Minibinder variants against an ATP-binding cassette domain-containing protein

Target sequence: MLHDTAPAVRLDAVEVAYGAASAVGPVTGIFERGQLHAIVGPNGAGKSSLLGALAGHLPAAGCITIASDLRDRIGWLPQRTQIDRSFPIQVDDFAALGLWPRIGAFGAVGVPHRRAIDGALTRLGLQGLQRRLIGELSTGQFQRLLFARLCLQDARLLLLDEPFTALDERTATDMLALLHEWQREGRTVIAVLHEHAVVHDHFTNMLLLARQPMAWGAPAEALTADAWQHAQACMASHQRMAEVAA

Starting binder sequence: SAVEEFLREARRLSREGEWDELTDATKRGVKELKAAKDFDEENDSDDEDVLEYTRALARAVDMAVDLLLIQ

The predicted pose of the binder on its target:
């Protein structure tokens, strides 16, 4: 039990920029194992940029250290605002992309791949949709499919970008239940959220960003009305400086 | 290797916004992965080189899908 003291993620002066424009940083701190961590902040605070850098999809200055046992066990759920749903892949094939990288990792010759895929789809309420194209799915169904892919990946560090946005209440409830199941299994979740009630009710730790860390700790202490107002004021200051420099 | 070339090309297509080409490349990768996976299952292979190839291809295809999700 106590021998697993290394953090899941360590950040040392991490900074993300798009060309010359800094999006977030420097950020220094840790994400502990086995917790539900939230990243919260006003629009433009650098939340998705930081998460994308953790996922290895964006270059970053400074040092991101992911625990060695987690490096090949990262699951990524990007913000879905830009997906081209006309991508012509069937539901079962899309979900299966989560399973196929694990074949060598498990050494499980003869494990029925179809049963695993069908099981994940059933768990997420998508039974019977195997042959549908992903573009035929509702927004909530596509979100459930993204989670089914994550389940098949068997990821131990999960990086979720606004996973509940624009979802109906039932889908959001199902996804929250899945996050708690993952935590009970010892998995680590880092989620970008804007739903403050979800953070307070379901998350054990959080980082408040306004292009830089504003607070980092338990939600009751870090996500107060005063902290939020301060973060918003910091963002207004960043916009005023950008307008003057233009 | 062919897998490394696929991943390099997928990242290039993503940077250049060539989403139709990335989609087509990813579809071909999925088809190849299915064939490689079916071969491994049929032959009950524990040849480390074959398993490593299949694993590397699976990672590259999954990453290409992530790139398509980000567009």
């Amino acid at each position: 039990m106590l021998h697993d003291t290394a953090p899941a993620v360590r950040l040392d002066a991490v900074e993300v920029a798009y060309g010359a424009a800094s999006a977030v940083g420097p950020v220094t701190g840790i994400f502990e194992r086995g917790q539900l961590h939230a990243i919260v902040g006003p629009n433009g605070a650098g939340k998705s940029s930081l998460l994308g850098a953790l996922a290895g999809h964006l270059p970053a200055a400074g040092c991101i250290t992911i625990a060695s046992d987690l490096r090949d066990r990262i699951g990524w759920l990007p913000q879905r605002t830009q997906i081209d749903r006309s991508f012509p892949i069937q539901v079962d094939d899309f979900a299966a992309l989560g399973l196929w990288p694990r074949i060598g990792a498990f050494g499980a010759v003869g494990v029925p791949h179809r049963r695993a895929i069908d099981g994940a789809l059933t768990r997420l309420g998508l039974q019977g949709l195997q042959r549908r194209l992903i573009g035929e799915l509702s927004t909530g169904q596509f979100q459930r499919l993204l989670f089914a892919r994550l389940c098949l990946q068997d990821a131990r560090l999960l990086l979720l970008d606004e996973p509940f946005t624009a979802l109906d209440e039932r889908t959001a409830t199902d996804m929250l239940a899945l996050l708690h199941e993952w935590q009970r299994e010892g998995r680590t979740v880092i989620a970008v959220l804007h739903e403050h009630a979800v953070v307070h009710d379901h998350f054990t730790n959080m980082l408040l960003l306004a292009r830089q860390p504003m607070a980092w700790g338990a939600p009751a202490e870090a996500l107060t009305a005063d902290a939020w107002q301060h973060a918003q004021a910091c963002m207004a200051s960043h916009q005023r400086m950008a307008e003057v420099a233009a | 290797s062919a897998v490394e070339e696929f991943l390099r090309e997928a990242r290039r297509l993503s940077r250049e916004g060539e989403w139709d080409e990335l989609t087509d490349a990813t579809k071909r990768g999925v088809k190849e992965l299915k064939a490689a996976k079916d071969f491994d299952e049929e032959n009950d292979s524990d040849d480390e080189d074959v398993l490593e190839y299949t694993r590397a291809l699976a990672r590259a295809v999954d990453m290409a899908v992530d790139l398509l999700l980000i567009q």

All structures and outcomes here come from computed predictions of the complex, not from measurements.

What does T23M/V65D do to the binder, where T23 in helix 2 rests on target F87 and V65 in helix 3 on target F94?

Result: The design ranks lower than the start, which remains the baseline. No reliable binding pose emerges. A charge facing an aromatic ring is plausibly costly, but the two effects cannot be separated.

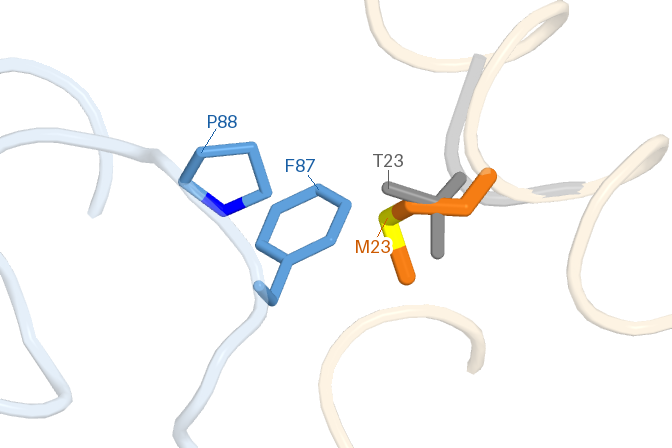
T23M overlaid on the baseline pose, with the old side chain gray, the new one orange and target F87 and P88 blue. In every panel, a dashed line is a polar contact in that particular model; the text goes by what most predictions agree on, which may be fewer bonds.

How does Q71N fare, shortening the binder's last residue, which lies against target Q82?

Result: It is predicted to be deleterious, and the binder's placement becomes uncertain. Asparagine keeps the amide, so reach may matter here.

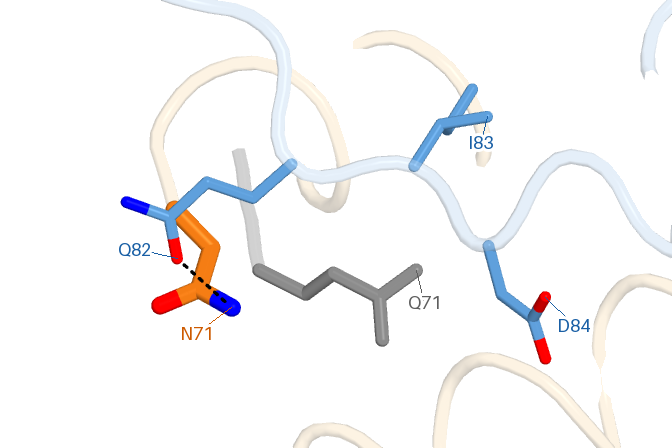
Q71N beside target Q82, I83 and D84.

Binder D62 forms a salt bridge and a backbone hydrogen bond with target R149 and a hydrogen bond with target Q153, while binder V65 touches target F94. What follows from D62V/V65E?

Result: The design comes out behind in the prediction, with no dependable pose. Either the loss of polar bonds or the acid at a hydrophobic contact could be responsible.

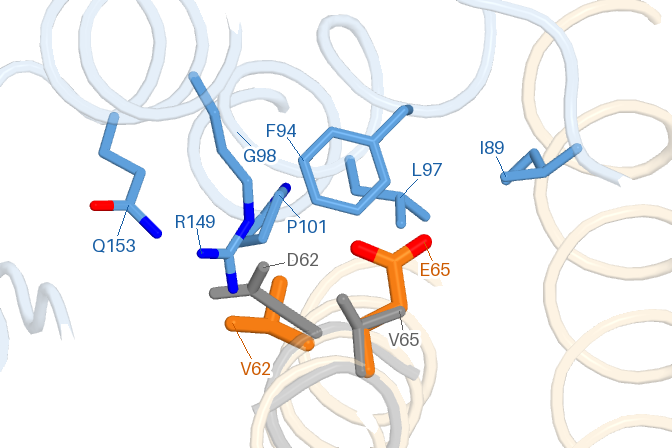
D62V/V65E overlaid on the baseline pose near target F94, L97, R149 and Q153.

What about L33P/D44K, where L33 in helix 2 leans on target W100 and the loop residue D44 has no steady partner?

Result: The pair is inferior by the score, and the complex is poorly defined. Proline may disrupt the helix, though it is not tested alone.

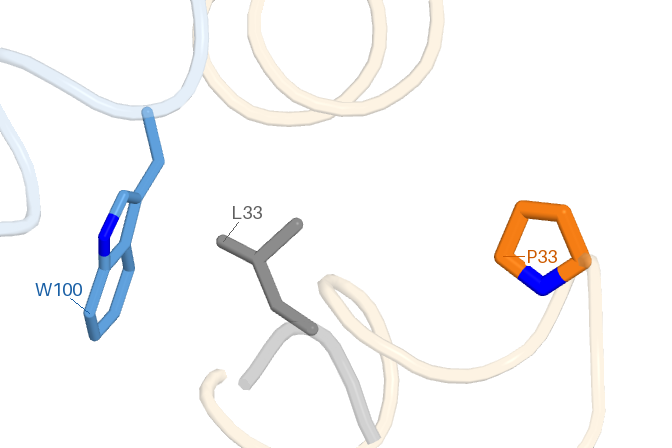
L33P overlaid on the baseline pose beside target W100.

Binder K27 in helix 2 touches target P88, and binder I70 in helix 3 grazes target H57, W76 and P78. How does K27Y/I70A compare?

Result: It ranks far higher and becomes the baseline. Y27 lies against target F87 and P88, and A70 meets target W76. Binder K37 leaves target W100 and joins binder D40 and L51 on target F106. The tyrosine plausibly suits the neighboring rings, and alanine may let the helix sit closer, but neither can be credited alone.

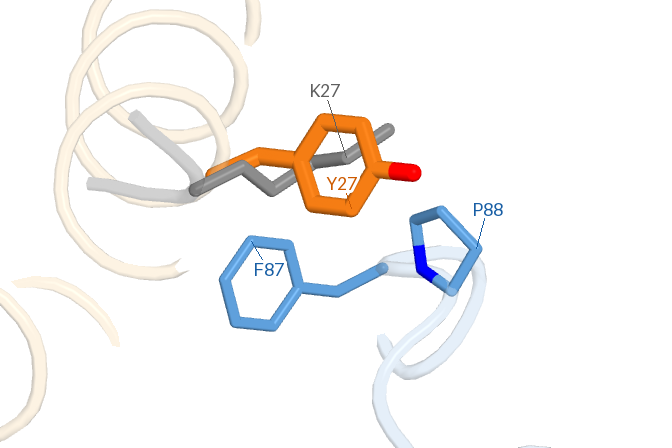
K27Y with target F87 and P88.

What happens with Q71D, at a terminal glutamine that now only brushes target Q82?

Result: The design falls far behind in the prediction and has no trustworthy pose. Like asparagine, aspartate is shorter than glutamine, and its charge may also repel nearby target D84.

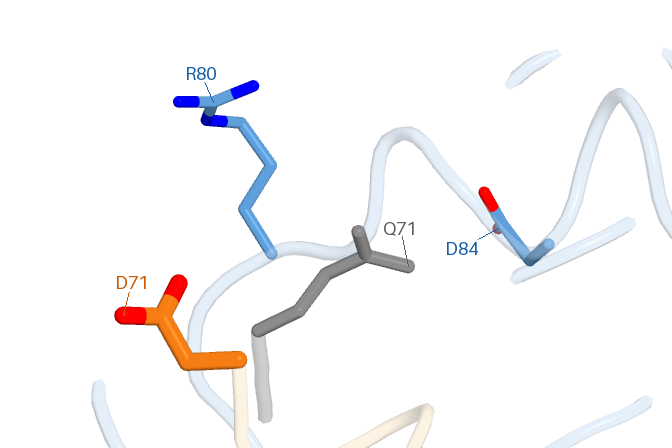
Q71D near target R80 and D84.

In helix 3, binder D66 touches target W76 and forms a salt bridge with target R149. What is the effect of D66H?

Result: It is predicted to be strongly deleterious. Histidine keeps the tryptophan contact but loses the salt bridge. Other contacts shift: those with target F106 disappear, and binder E41 pairs with target R114. The arginine at 149 probably favors a negative partner here, which histidine cannot supply.

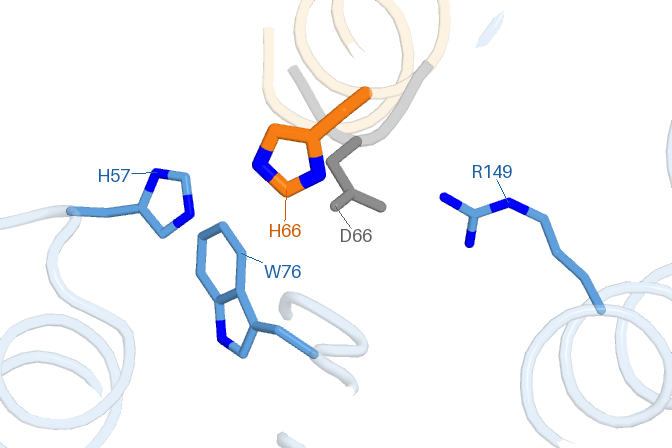
D66H with target H57, W76 and R149.

How does M63K fare, at a helix 3 position with no consistent target contact?

Result: It comes out ahead in the prediction and joins the baseline. K63 has no steady partner either, but binder R55, L69 and A70 gain contacts with target I103, W76 and H57, respectively. Lysine may suit an exposed site better than methionine, though the contacts give no direct explanation.

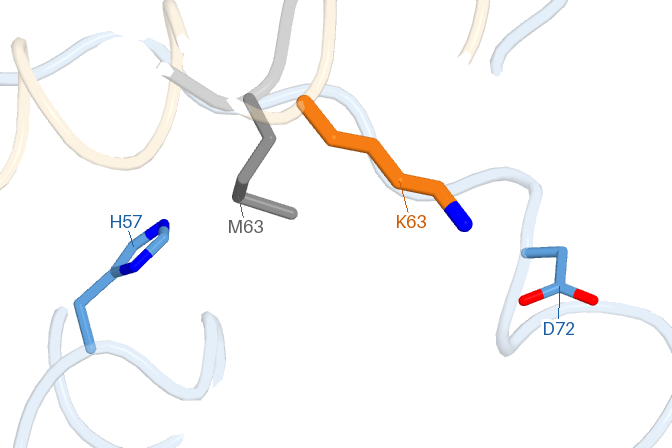
M63K with target H57 and D72.

Binder L51 in helix 3 sits against target F106. What does L51F change?

Result: The replacement is predicted to be neutral and is not kept. F51 holds that contact and adds target G104, while binder R55 loses target I103. The gain and loss may cancel.

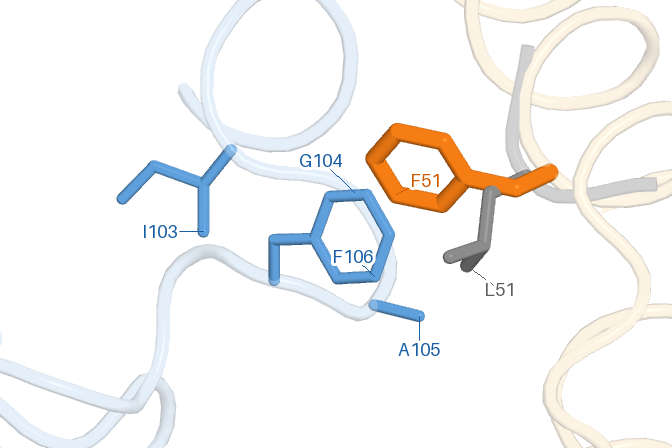
L51F beside target I103, G104, A105 and F106.

What comes of L69M, where the helix 3 leucine nestles among target W76, T81, I83 and L146?

Result: This design is far inferior by the score. Methionine keeps target I83 and L146 and reaches P78, but gives up W76 and T81. Branched leucine probably fills this hollow better than a flexible, unbranched chain, even though both are hydrophobic.

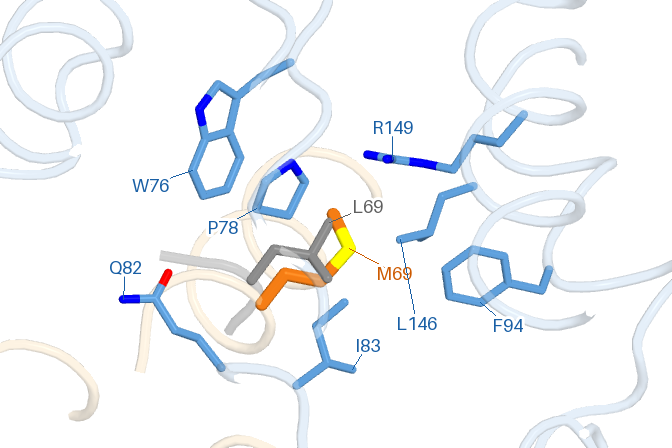
L69M among target W76, P78, I83 and L146.

Along helix 3, binder A58 touches target W100 and P101, and binder L68 touches target I83. Where does A58W/L68G rank?

Result: It ranks far lower, and the binder cannot be placed reliably. Tryptophan may crowd a tight site, while glycine removes a hydrophobic side chain and tends to loosen helices. Either or both could explain the drop.

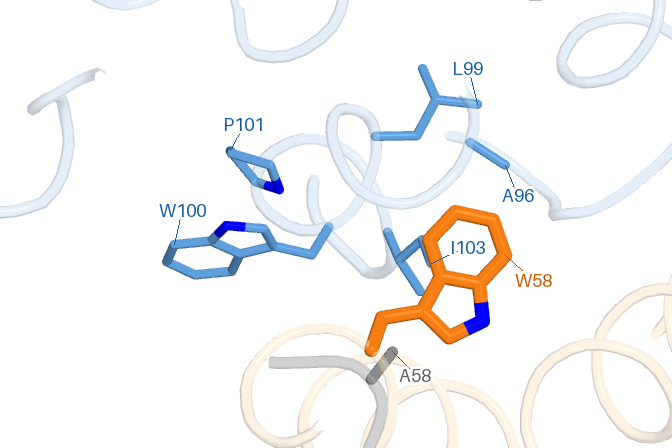
A58W near target L99, W100, P101 and I103.

Binder D62 now touches target L97 as well as bonding to target R149 and Q153. What does lengthening it through D62E do?

Result: The prediction puts it behind the baseline. E62 keeps the hydrogen bond to target Q153 and touches P101, but loses L97 and both bonds to R149. The extra carbon seems to carry the charge out of position.

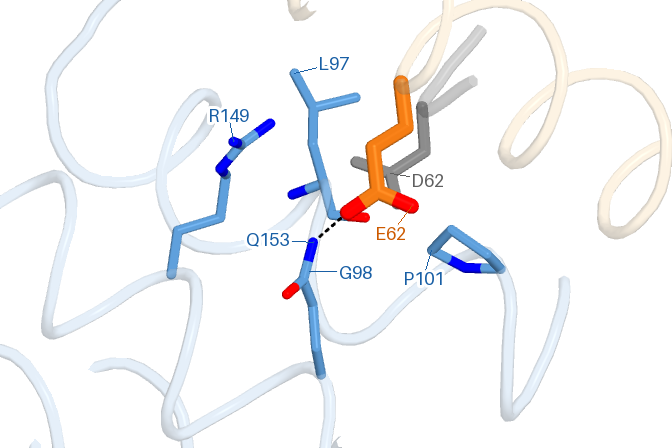
D62E with target L97, P101, R149 and Q153.

And D62M, which exchanges that same salt-bridging aspartate for an uncharged side chain?

Result: It ranks about level, so the baseline keeps D62. Methionine lies against target L97, R149 and Q153 without the polar bonds, and binder R59 gains a hydrogen bond to the backbone of target P101. Packing can apparently stand in for the salt bridge here.

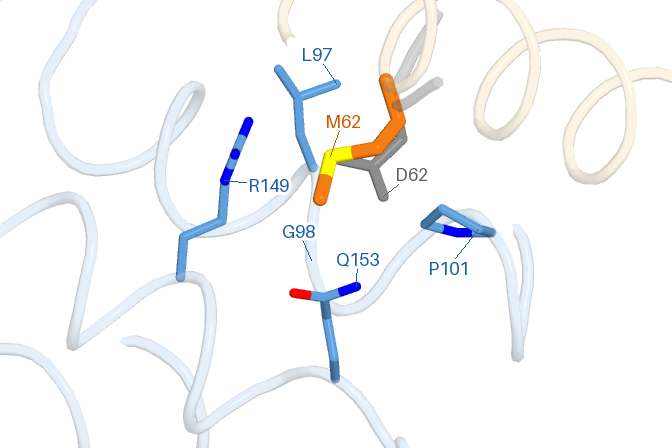
D62M with target L97, P101, R149 and Q153.

Binder K37 in helix 2 lies along target A105 and F106. How does K37V perform?

Result: It is far superior by the score and becomes the baseline. V37 settles against target W100 and I103. Binder E41 gains target V109 and G110, and binder T54 gains target I103, while contacts with target F106 fall away. A compact hydrophobic side chain likely fits this nonpolar patch better than a long, charged one.

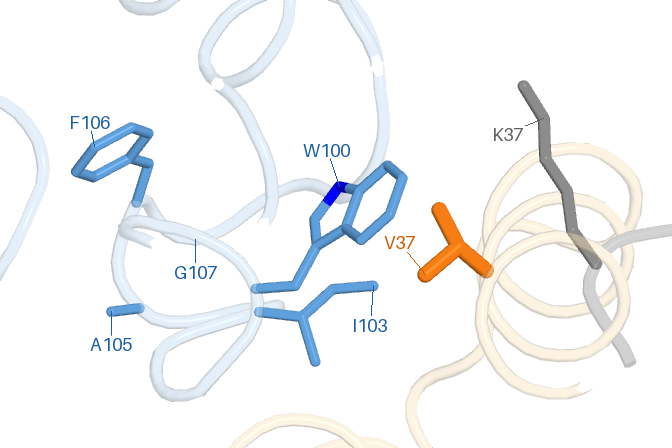
K37V with target W100, I103, A105 and F106.

What does E41A do, trimming the helix 2 glutamate that touches target V109 and G110?

Result: The prediction is neutral, and E41 stays. Alanine still meets target V109, which suggests that the acid adds little.

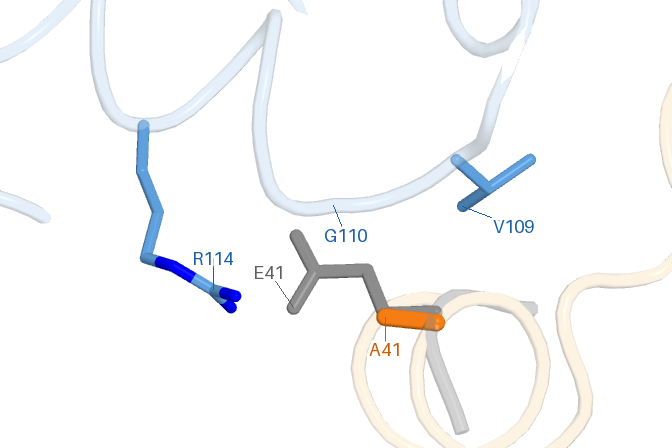
E41A near target V109, G110 and R114.

How does A58M compare, replacing the alanine that faces target W100 and P101?

Result: It ranks lower. M58 reaches target L97, L99, W100 and I103, but binder L33 and V37 both lose target W100, and V37 also loses target I103. The larger side chain appears to gain its contacts by displacing helix 2.

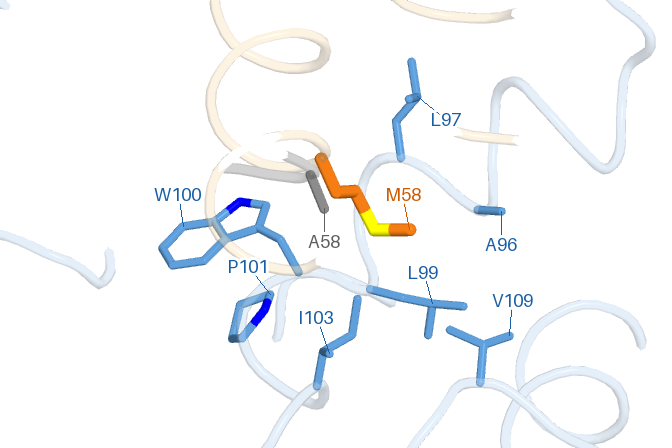
A58M among target L97, L99, W100 and I103.

The best design overall carries K27Y/K37V/M63K/I70A. It ranks far higher than the start, and its interface is predicted with confidence.

Final binder sequence: SAVEEFLREARRLSREGEWDELTDATYRGVKELKAAVDFDEENDSDDEDVLEYTRALARAVDKAVDLLLAQ

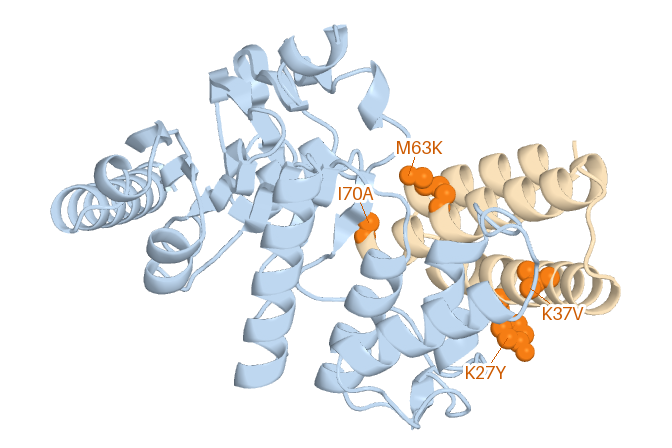
The final complex, with the target pale blue, the binder pale orange and side chains that differ from the start as orange spheres.

What does this target want from a binder?

On helix 2, the predictions favor compact hydrophobic side chains around target W100, namely L33 and especially V37. They also favor tyrosine at 27, against target F87, P88 and I89, together with alanine at 70 in helix 3, a pair tested only jointly. Binder V30 on target I89 and the salt bridge from binder K34 to target D93 appear in both the starting and final models but are never varied.

On helix 3, they favor a small residue at 58, aspartate at 66 facing target R149, leucine at 69 against target I83 and L146, and lysine over methionine at 63. Position 62 accepts aspartate or methionine, and 41 and 51 tolerate the replacements tried.

The predictions disfavor glutamate at 62, histidine at 66, methionine at 58 or 69, and shortening Q71. Acids at 65, proline at 33 and glycine at 68 also look best avoided, although that evidence comes only from paired replacements.